Side-chain replacements in a nanobody against an extended synaptotagmin-3 C2 domain

The nanobody covers a patch of strand, loop and helix on a C2 domain of Xenopus tropicalis extended synaptotagmin-3, where nonpolar side chains lie among lysines and arginines. All structures and binding outcomes here are computational estimates, and none has been measured.

Target sequence: MTGEVEVSVRYASLRRCLVVLINSCRNLIQCSSNGADPYVRIYLLPDRKWSGRKKTSVKRKTLNPQYNERFEFLVSQEEAKKRMLDVAVKNNRGFGSHERKELGKVLVDLSCDDLVKGFTKWF

Starting nanobody: EVQLVESGGGLVQPGRSLTLSCAASGSVNGIYEDGWYRQAPGKQRELVAAILRDVTSYADSVKGRFTISRDNAKNSIYLQMNSLRPEDTALYYCARAVFLGGVYIYWGQGTQVTVSS

Structure prediction before any mutation:
């Protein structure tokens, strides 16, 4: 995968939710001379239903977007540790565009001993 | 590499049951998600059921009627389809998403399920 996305994950015990922060991307693939209009889309696998889909705002004409956007998933910590995040960076273009719509996809494994402490990583 | 071969499709009457099987071959290191998808004529491919470790997820239209399971010893994935309806008619695909330094999704060729009165 060319390009990277920085993701922060932690479990908020008092709120009983998994907190996901999409910080930024860097060095994304240029789709055209106008660059890309990236946004990030997230599923908490194995749930791939539209109703469980989260996405960031769109940043226009950049290969290095800054988001700092927070998302919450209502799941127990025990279940969250069995699941994974499907994080895809998409290019926001109109219907019928021939430009590449997916710039990259990564999976974030949530099985860790201390999800309450959480982690931040470039992927 | 992973290869997936579906079987068990056919013509059945409404209200009946059918079990789809997906034989996976090849070995993978690490974690993978398995799923069953379907595509009816003129419609987009949709997720029916998925399994990751021991967590399952189902499309709303099949919840309570379909059950996904996995037999790791046989490297096989199953879809038990109960109380079949005509709207379940579709080409059913098995898929495996493998997490090995990146994301790789492997698809089977599909098996046809036809539910007609």
């Amino acid at each position: 995968m060319t390009g990277e996305v920085e993701v922060s994950v932690r479990y908020a015990s008092l709120r009983r939710c998994l907190v996901v922060l999409i910080n930024s991307c860097r060095n994304l693939i240029q789709c055209s001379s106008n660059g890309a209009d990236p946004y990030v889309r997230i599923y908490l696998l194995p749930d791939r239903k539209w109703s469980g889909r989260k996405k960031t705002s769109v940043k226009r004409k950049t290969l290095n977007p800054q988001y700092n956007e927070r998302f919450e998933f209502l799941v127990s910590q025990e279940e969250a540790k069995k699941r994974m995040l499907d994080v895809a960076v998409k290019n926001n273009r109109g219907f019928g565009s021939h430009e590449r719509k997916e710039l990259g996809k990564v999976l974030v494994d949530l099985s860790c001993d201390d999800l309450v402490k959480g982690f931040t990583k470039w992927f | 590499e992973v290869q997936l071969v579906e079987s068990g499709g056919g013509l059945v009457q409404p209200g009946r049951s059918l079990t789809l099987s997906c034989a996976a071959s090849g070995s993978v290191n690490g974690i993978y998600e398995d799923g069953w998808y379907r595509q009816a004529p003129g419609k987009q491919r949709e997720l029916v059921a998925a399994i990751l470790r021991d967590v399952t997820s189902y499309a709303d239209s099949v919840k309570g009627r379909f059950t996904i399971s996995r037999d790791n010893a046989k490297n096989s994935i199953y879809l038990q389809m109960n109380s079949l309806r005509p709207e379940d008619t579709a080409l059913y695909y098995c898929a495996r998403a493998v997490f090995l330094g990146g994301v790789y999704i492997y698809w089977g060729q599909g098996t046809q399920v036809t539910v007609s009165s």

Numbering is sequential along each chain and follows no antibody scheme. In the starting model, the binder's CDR2 rests against target L45, P46 and K82 to M84, CDR1 reaches P46, R48 and M84, and CDR3 covers M84, K105 and L107. Each step makes replacements in the working design, the best binder so far, and is compared with it.

1. Binding with I105V, in CDR3, is predicted to hold. Neither isoleucine nor the smaller valine makes a lasting target contact, so the lost carbon probably matters little. The working design keeps I105.

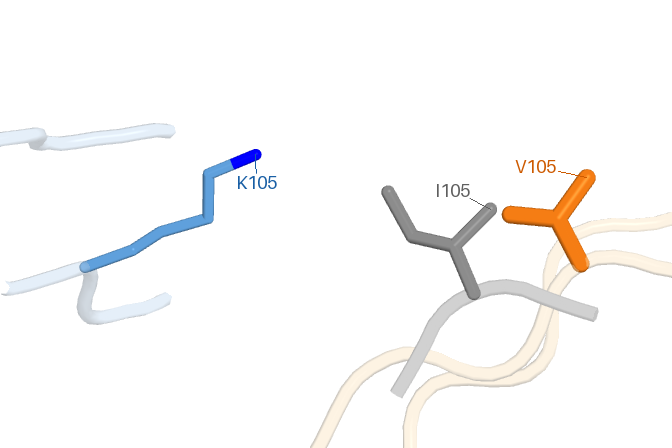
I105V near target K105, with the old side chain gray, the new one orange and the target residue blue. These views use one predicted model apiece and draw its polar contacts as dashes; the text goes by what most predictions agree on, which may be fewer bonds.

2. The binder with L52F, in CDR2, is a far weaker predicted hit than the working design. Leucine nestles among target L45, P46, R83 and M84, whereas the variant cannot be placed reliably on the target. The ring may be too bulky for this site, and L52 stays.

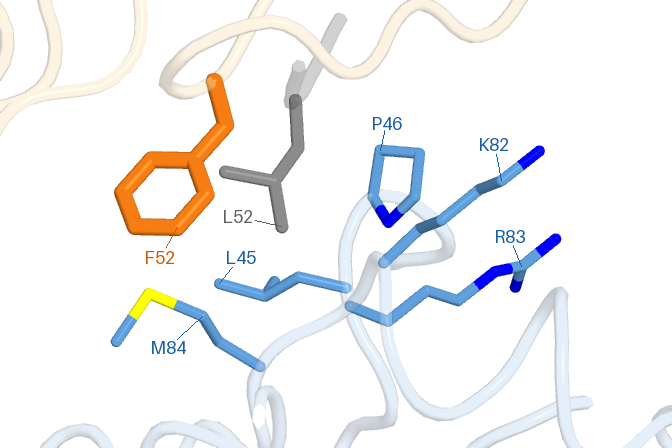
L52F among target L45, P46, K82, R83 and M84.

3. Predicted affinity for the target after L52R is greatly reduced. No dependable complex emerges, plausibly because arginine brings a positive charge into a largely nonpolar site beside target R83. With step 2, this suggests that both size and polarity matter here. Leucine is retained.

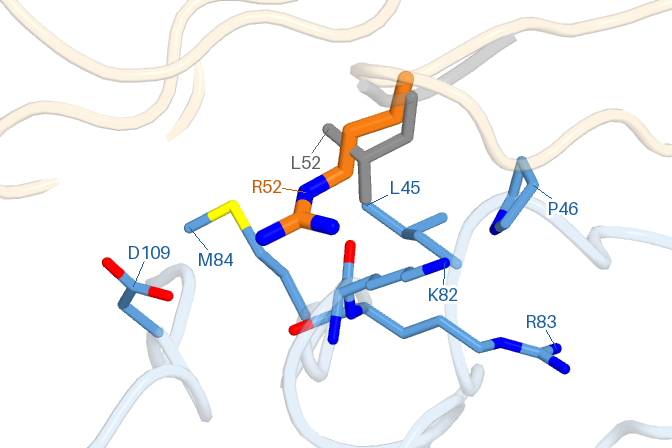
L52R, overlaid on the earlier pose, with target L45, P46, R83 and M84.

4. Binding with A97L, in CDR3, is predicted to improve. Alanine has no stable contact, while leucine just grazes target R48. The longer side chain may fill spare room, although so light a touch explains little. A97L enters the working design.

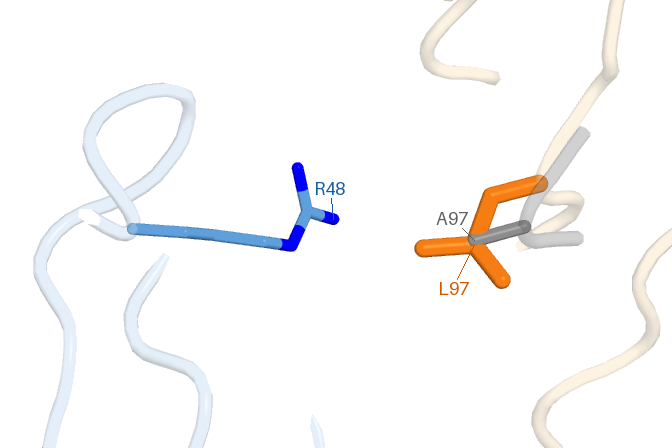
A97L beside target R48.

5. The binder with A50Y, in CDR2, is computed to be a much weaker hit than the working design. Alanine only brushes target P46 and R48, and with tyrosine the binding mode becomes uncertain. There is probably too little room for a ring against this loop, and A50 stays.

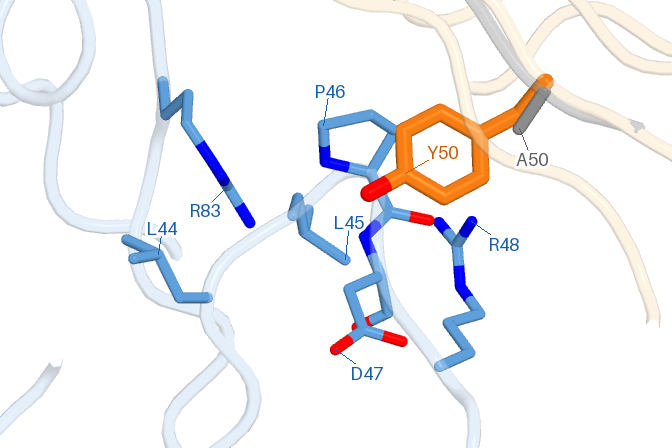
A50Y, overlaid on the earlier pose, with target L44 to R48 and R83.

6. Modelled affinity after E33L in CDR1 and R53Q in CDR2 is sharply reduced. Binder E33 ordinarily forms a salt bridge with target R48, while binder R53 pairs with target D109 and hydrogen-bonds to the K82 backbone. The variant lacks both charges and has no reliable placement. The two effects cannot be separated, and neither replacement is kept.

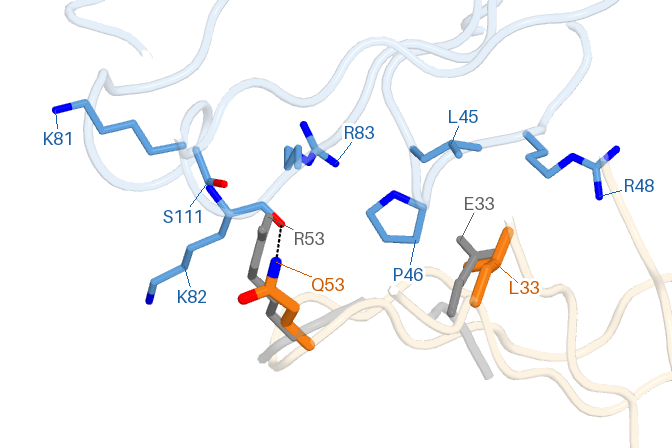
E33L and R53Q with target L45, P46, R48 and K81 to R83.

7. Binding with D54N, in CDR2, is expected to worsen. Aspartate lies against target K82 and forms a salt bridge with it, whereas asparagine keeps no steady contact. Their sizes are similar, so the lost charge is the likely cause. D54 remains.

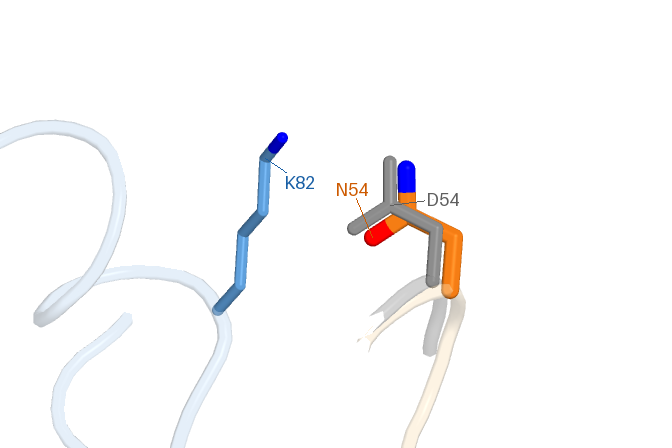
D54N beside target K82.

8. The binder with I31W in CDR1 and R53D in CDR2 is a far weaker predicted hit than the working design. Binder I31 normally touches target M84, and the variant yields no trustworthy complex. Tryptophan may crowd that spot, or aspartate may repel target D109, the arginine's former partner. Both are dropped.

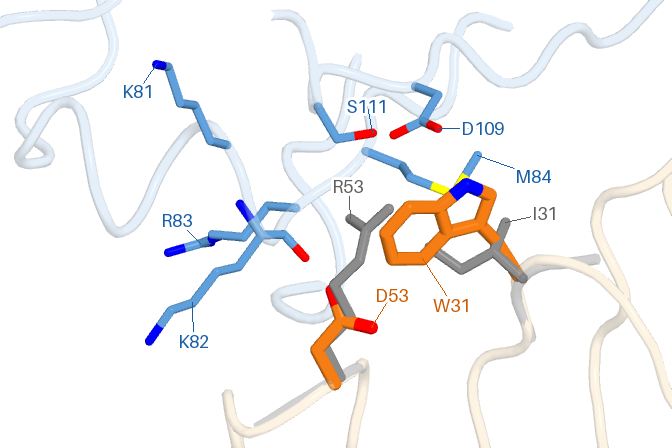
I31W and R53D, overlaid on the earlier pose, with target K82, M84, D109 and S111.

9. Computed affinity after R53G is greatly reduced. Glycine has no side chain to reach target K82 or D109, and the binder's position becomes ill defined. Losing this arginine is thus damaging on its own, though added loop flexibility may contribute. R53 stays.

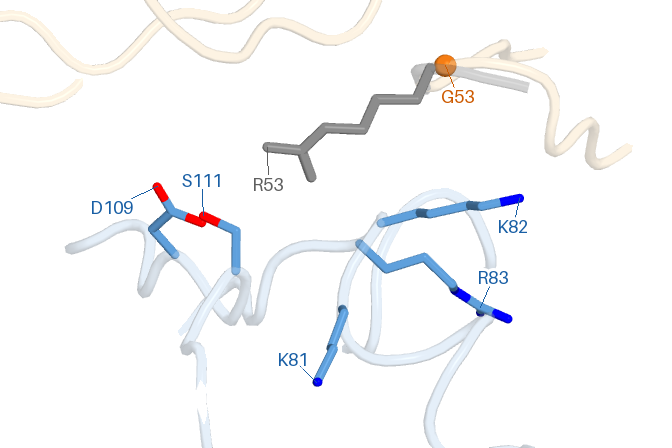
R53G with target K81, K82, R83, D109 and S111.

10. Binding with L97F is predicted to worsen. Phenylalanine presses against target R48, which leucine only skims, so closer contact brings no benefit here. The position seems to suit a medium aliphatic side chain better than either alanine or a rigid ring. L97 is retained.

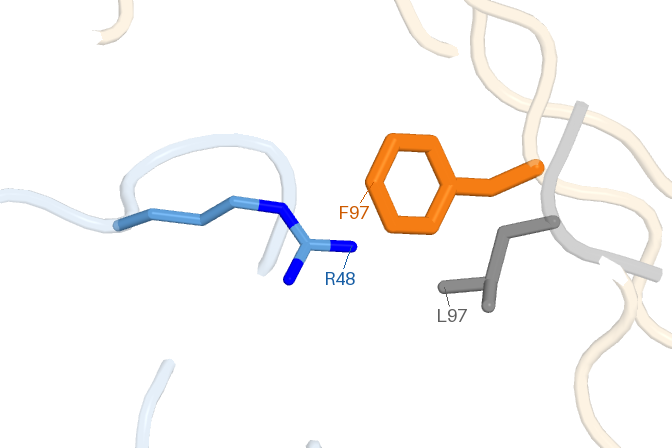
L97F beside target R48.

11. The binder with D54E in CDR2 and F99Y in CDR3 is a weaker modelled hit than the working design. Glutamate preserves the salt bridge to target K82. Tyrosine still meets target L107 but loses phenylalanine's contact with M84. That loss could explain the result, but the longer acid may also carry a cost. Neither is adopted.

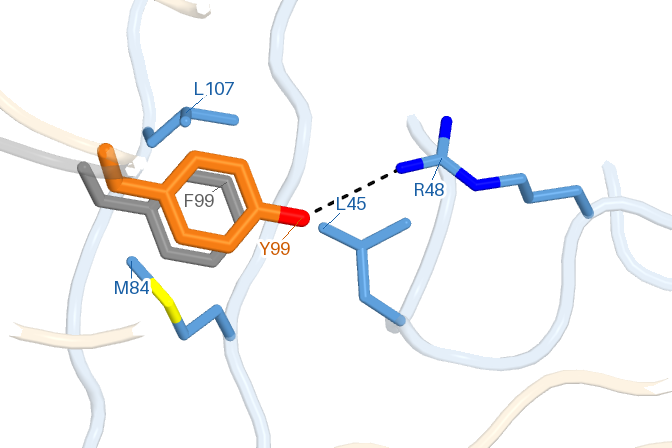
F99Y with target L45, R48, M84 and L107.

12. Predicted affinity after Y104R and I105T, both in CDR3, is improved. Neither position touches the target consistently, before or after, so the contacts do not explain the gain, and neither replacement can be credited alone. Both join the working design.

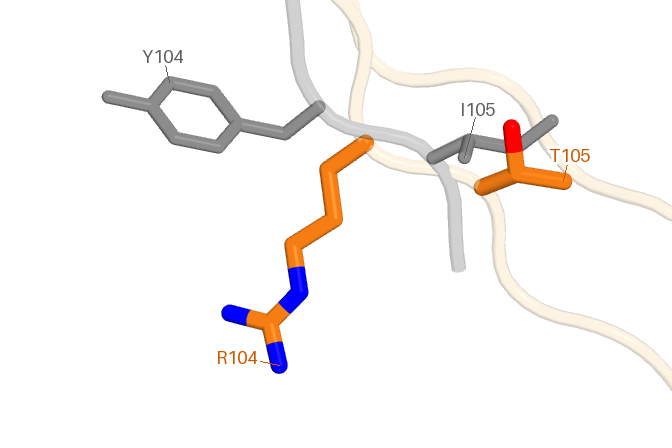
Y104R and I105T, with no target residue near enough to be drawn.

13. Binding with G30S, in CDR1, is expected to hold. Serine, like glycine, has no persistent target contact. Neighboring binder I31 loses its contact with target D109, apparently at little cost. The working design keeps G30.

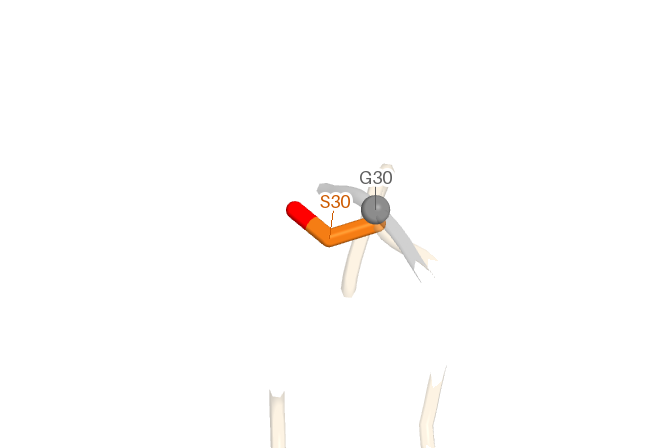
G30S, with no target residue near enough to be drawn.

14. The binder with E33I is computed to be a much weaker hit than the working design. Glutamate's contact with target P46 and salt bridge to R48 give way to a contact with L45. Binder Y37 gains a hydrogen bond to target R48, but binder S57 loses one to target K49, and binder F99 leaves target L45. The acid's pairing with R48 appears hard to replace, and E33 stays.

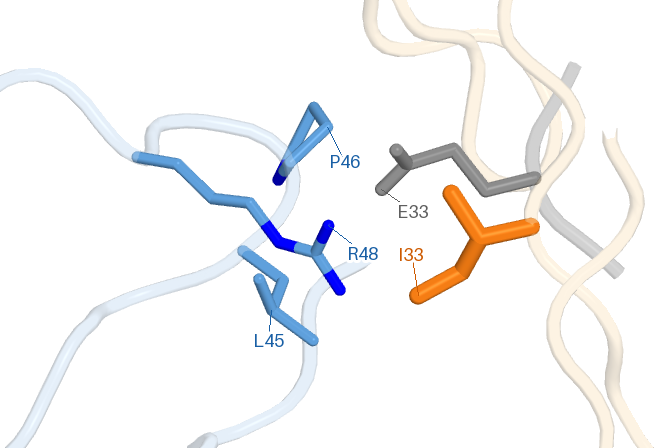
E33I with target L45, P46 and R48.

15. Modelled affinity after R53T and L97W is sharply reduced. No convincing bound arrangement is found. Threonine is probably too short to reproduce arginine's bonds to target K82, D109 and S111, and tryptophan may crowd target R48. Steps 9 and 10 make either cause plausible, and neither replacement is kept.

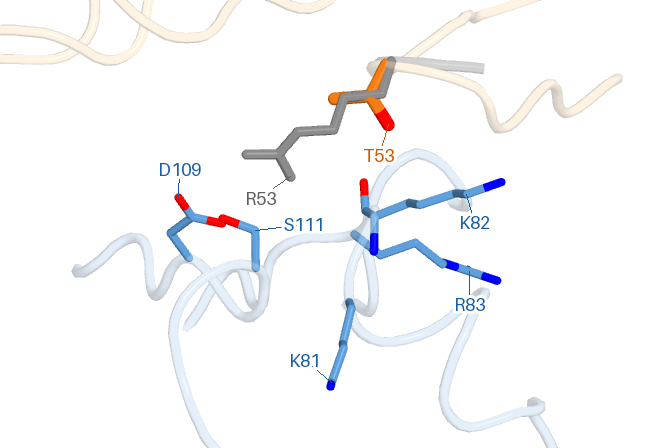
R53T, overlaid on the earlier pose, with target K81 to R83, D109 and S111.

16. Binding with F99P is predicted to improve. Proline keeps the contacts with target M84 and L107 while giving up L45. Binder G102 gains a backbone-to-backbone hydrogen bond with target L107, and binder V103 settles against target K105. In CDR2, R53 trades its salt bridge with target D109 for a hydrogen bond to the K81 backbone, and V55 parts from target E79. Proline may hold CDR3 in a shape that pairs with the target strand. F99P is carried forward.

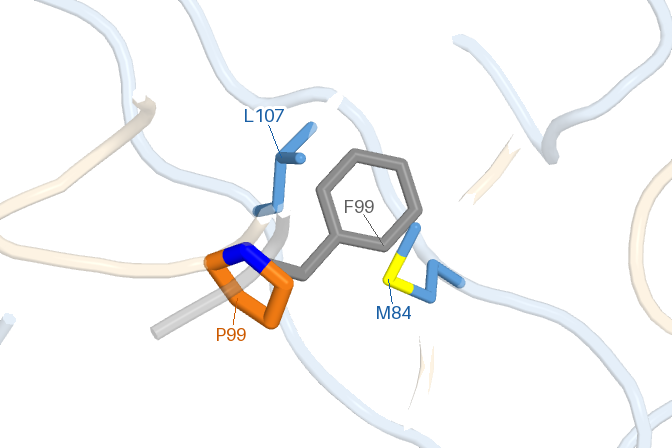
F99P with target M84 and L107, the old binder overlaid on the new pose.

17. The binder with I31Y and A50T is a far weaker predicted hit than the working design. Tyrosine retains isoleucine's contacts with target M84 and D109, and threonine hydrogen-bonds to the backbone of target P46, a residue that alanine only brushes. Binder R53 regains target D109, and binder L97 and V103 reach target L107 and V106, respectively. However, the two hydrogen bonds gained in step 16 disappear, and binder P99 leaves target M84. Either larger side chain may shift the binder at a cost the new contacts do not repay. Both are set aside.

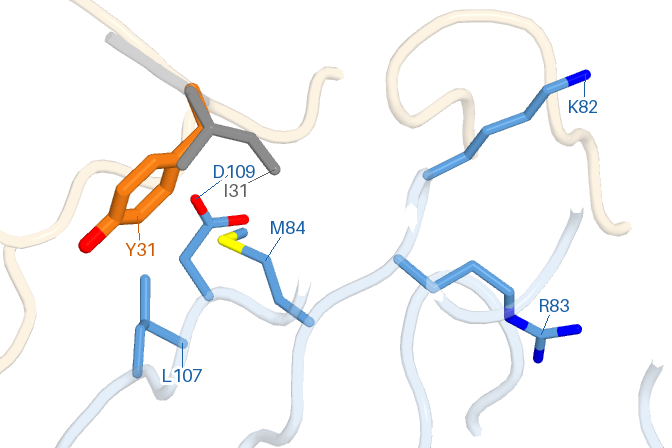
I31Y with target K82, R83, M84, L107 and D109.

The best design of the series carries A97L, F99P, Y104R and I105T. Its modelled interface is well defined, and its predicted binding is far better than that of the start.

Final nanobody: EVQLVESGGGLVQPGRSLTLSCAASGSVNGIYEDGWYRQAPGKQRELVAAILRDVTSYADSVKGRFTISRDNAKNSIYLQMNSLRPEDTALYYCARLVPLGGVRTYWGQGTQVTVSS

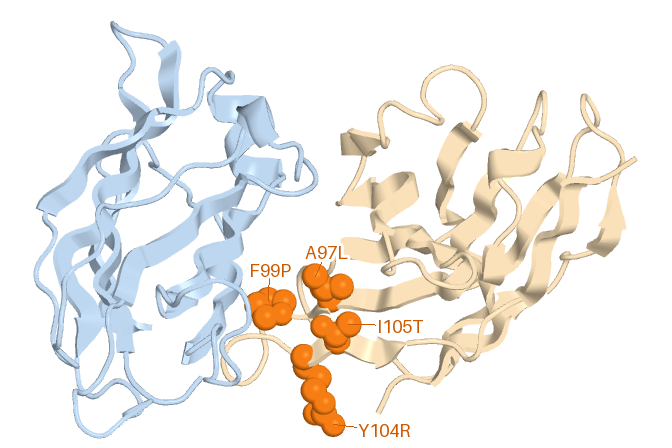
The final complex, with the target pale blue, the binder pale orange and side chains that differ from the start as orange spheres.

The predictions favor a binder with a compact nonpolar center and charged partners around it. Binder L52 fits among target L45, P46, R83 and M84. Acids at binder positions 33 and 54 pair with target R48 and K82, respectively. Binder R53 hydrogen-bonds to the target backbone at K81 and K82, while its salt bridge to D109 appears dispensable. In CDR3, the models prefer leucine at 97 and proline at 99, with the proline against target M84 and L107 and the loop backbone bonded to L107. They also prefer binder R104 and T105 as a pair, for reasons the contacts do not reveal.

The same predictions disfavor removing the charged side chains at binder positions 33, 53 and 54, placing a ring or a positive charge at 52, and putting aromatic residues at 50 or 97. Aromatic residues at 31 also warrant caution, although they are tested only alongside other replacements.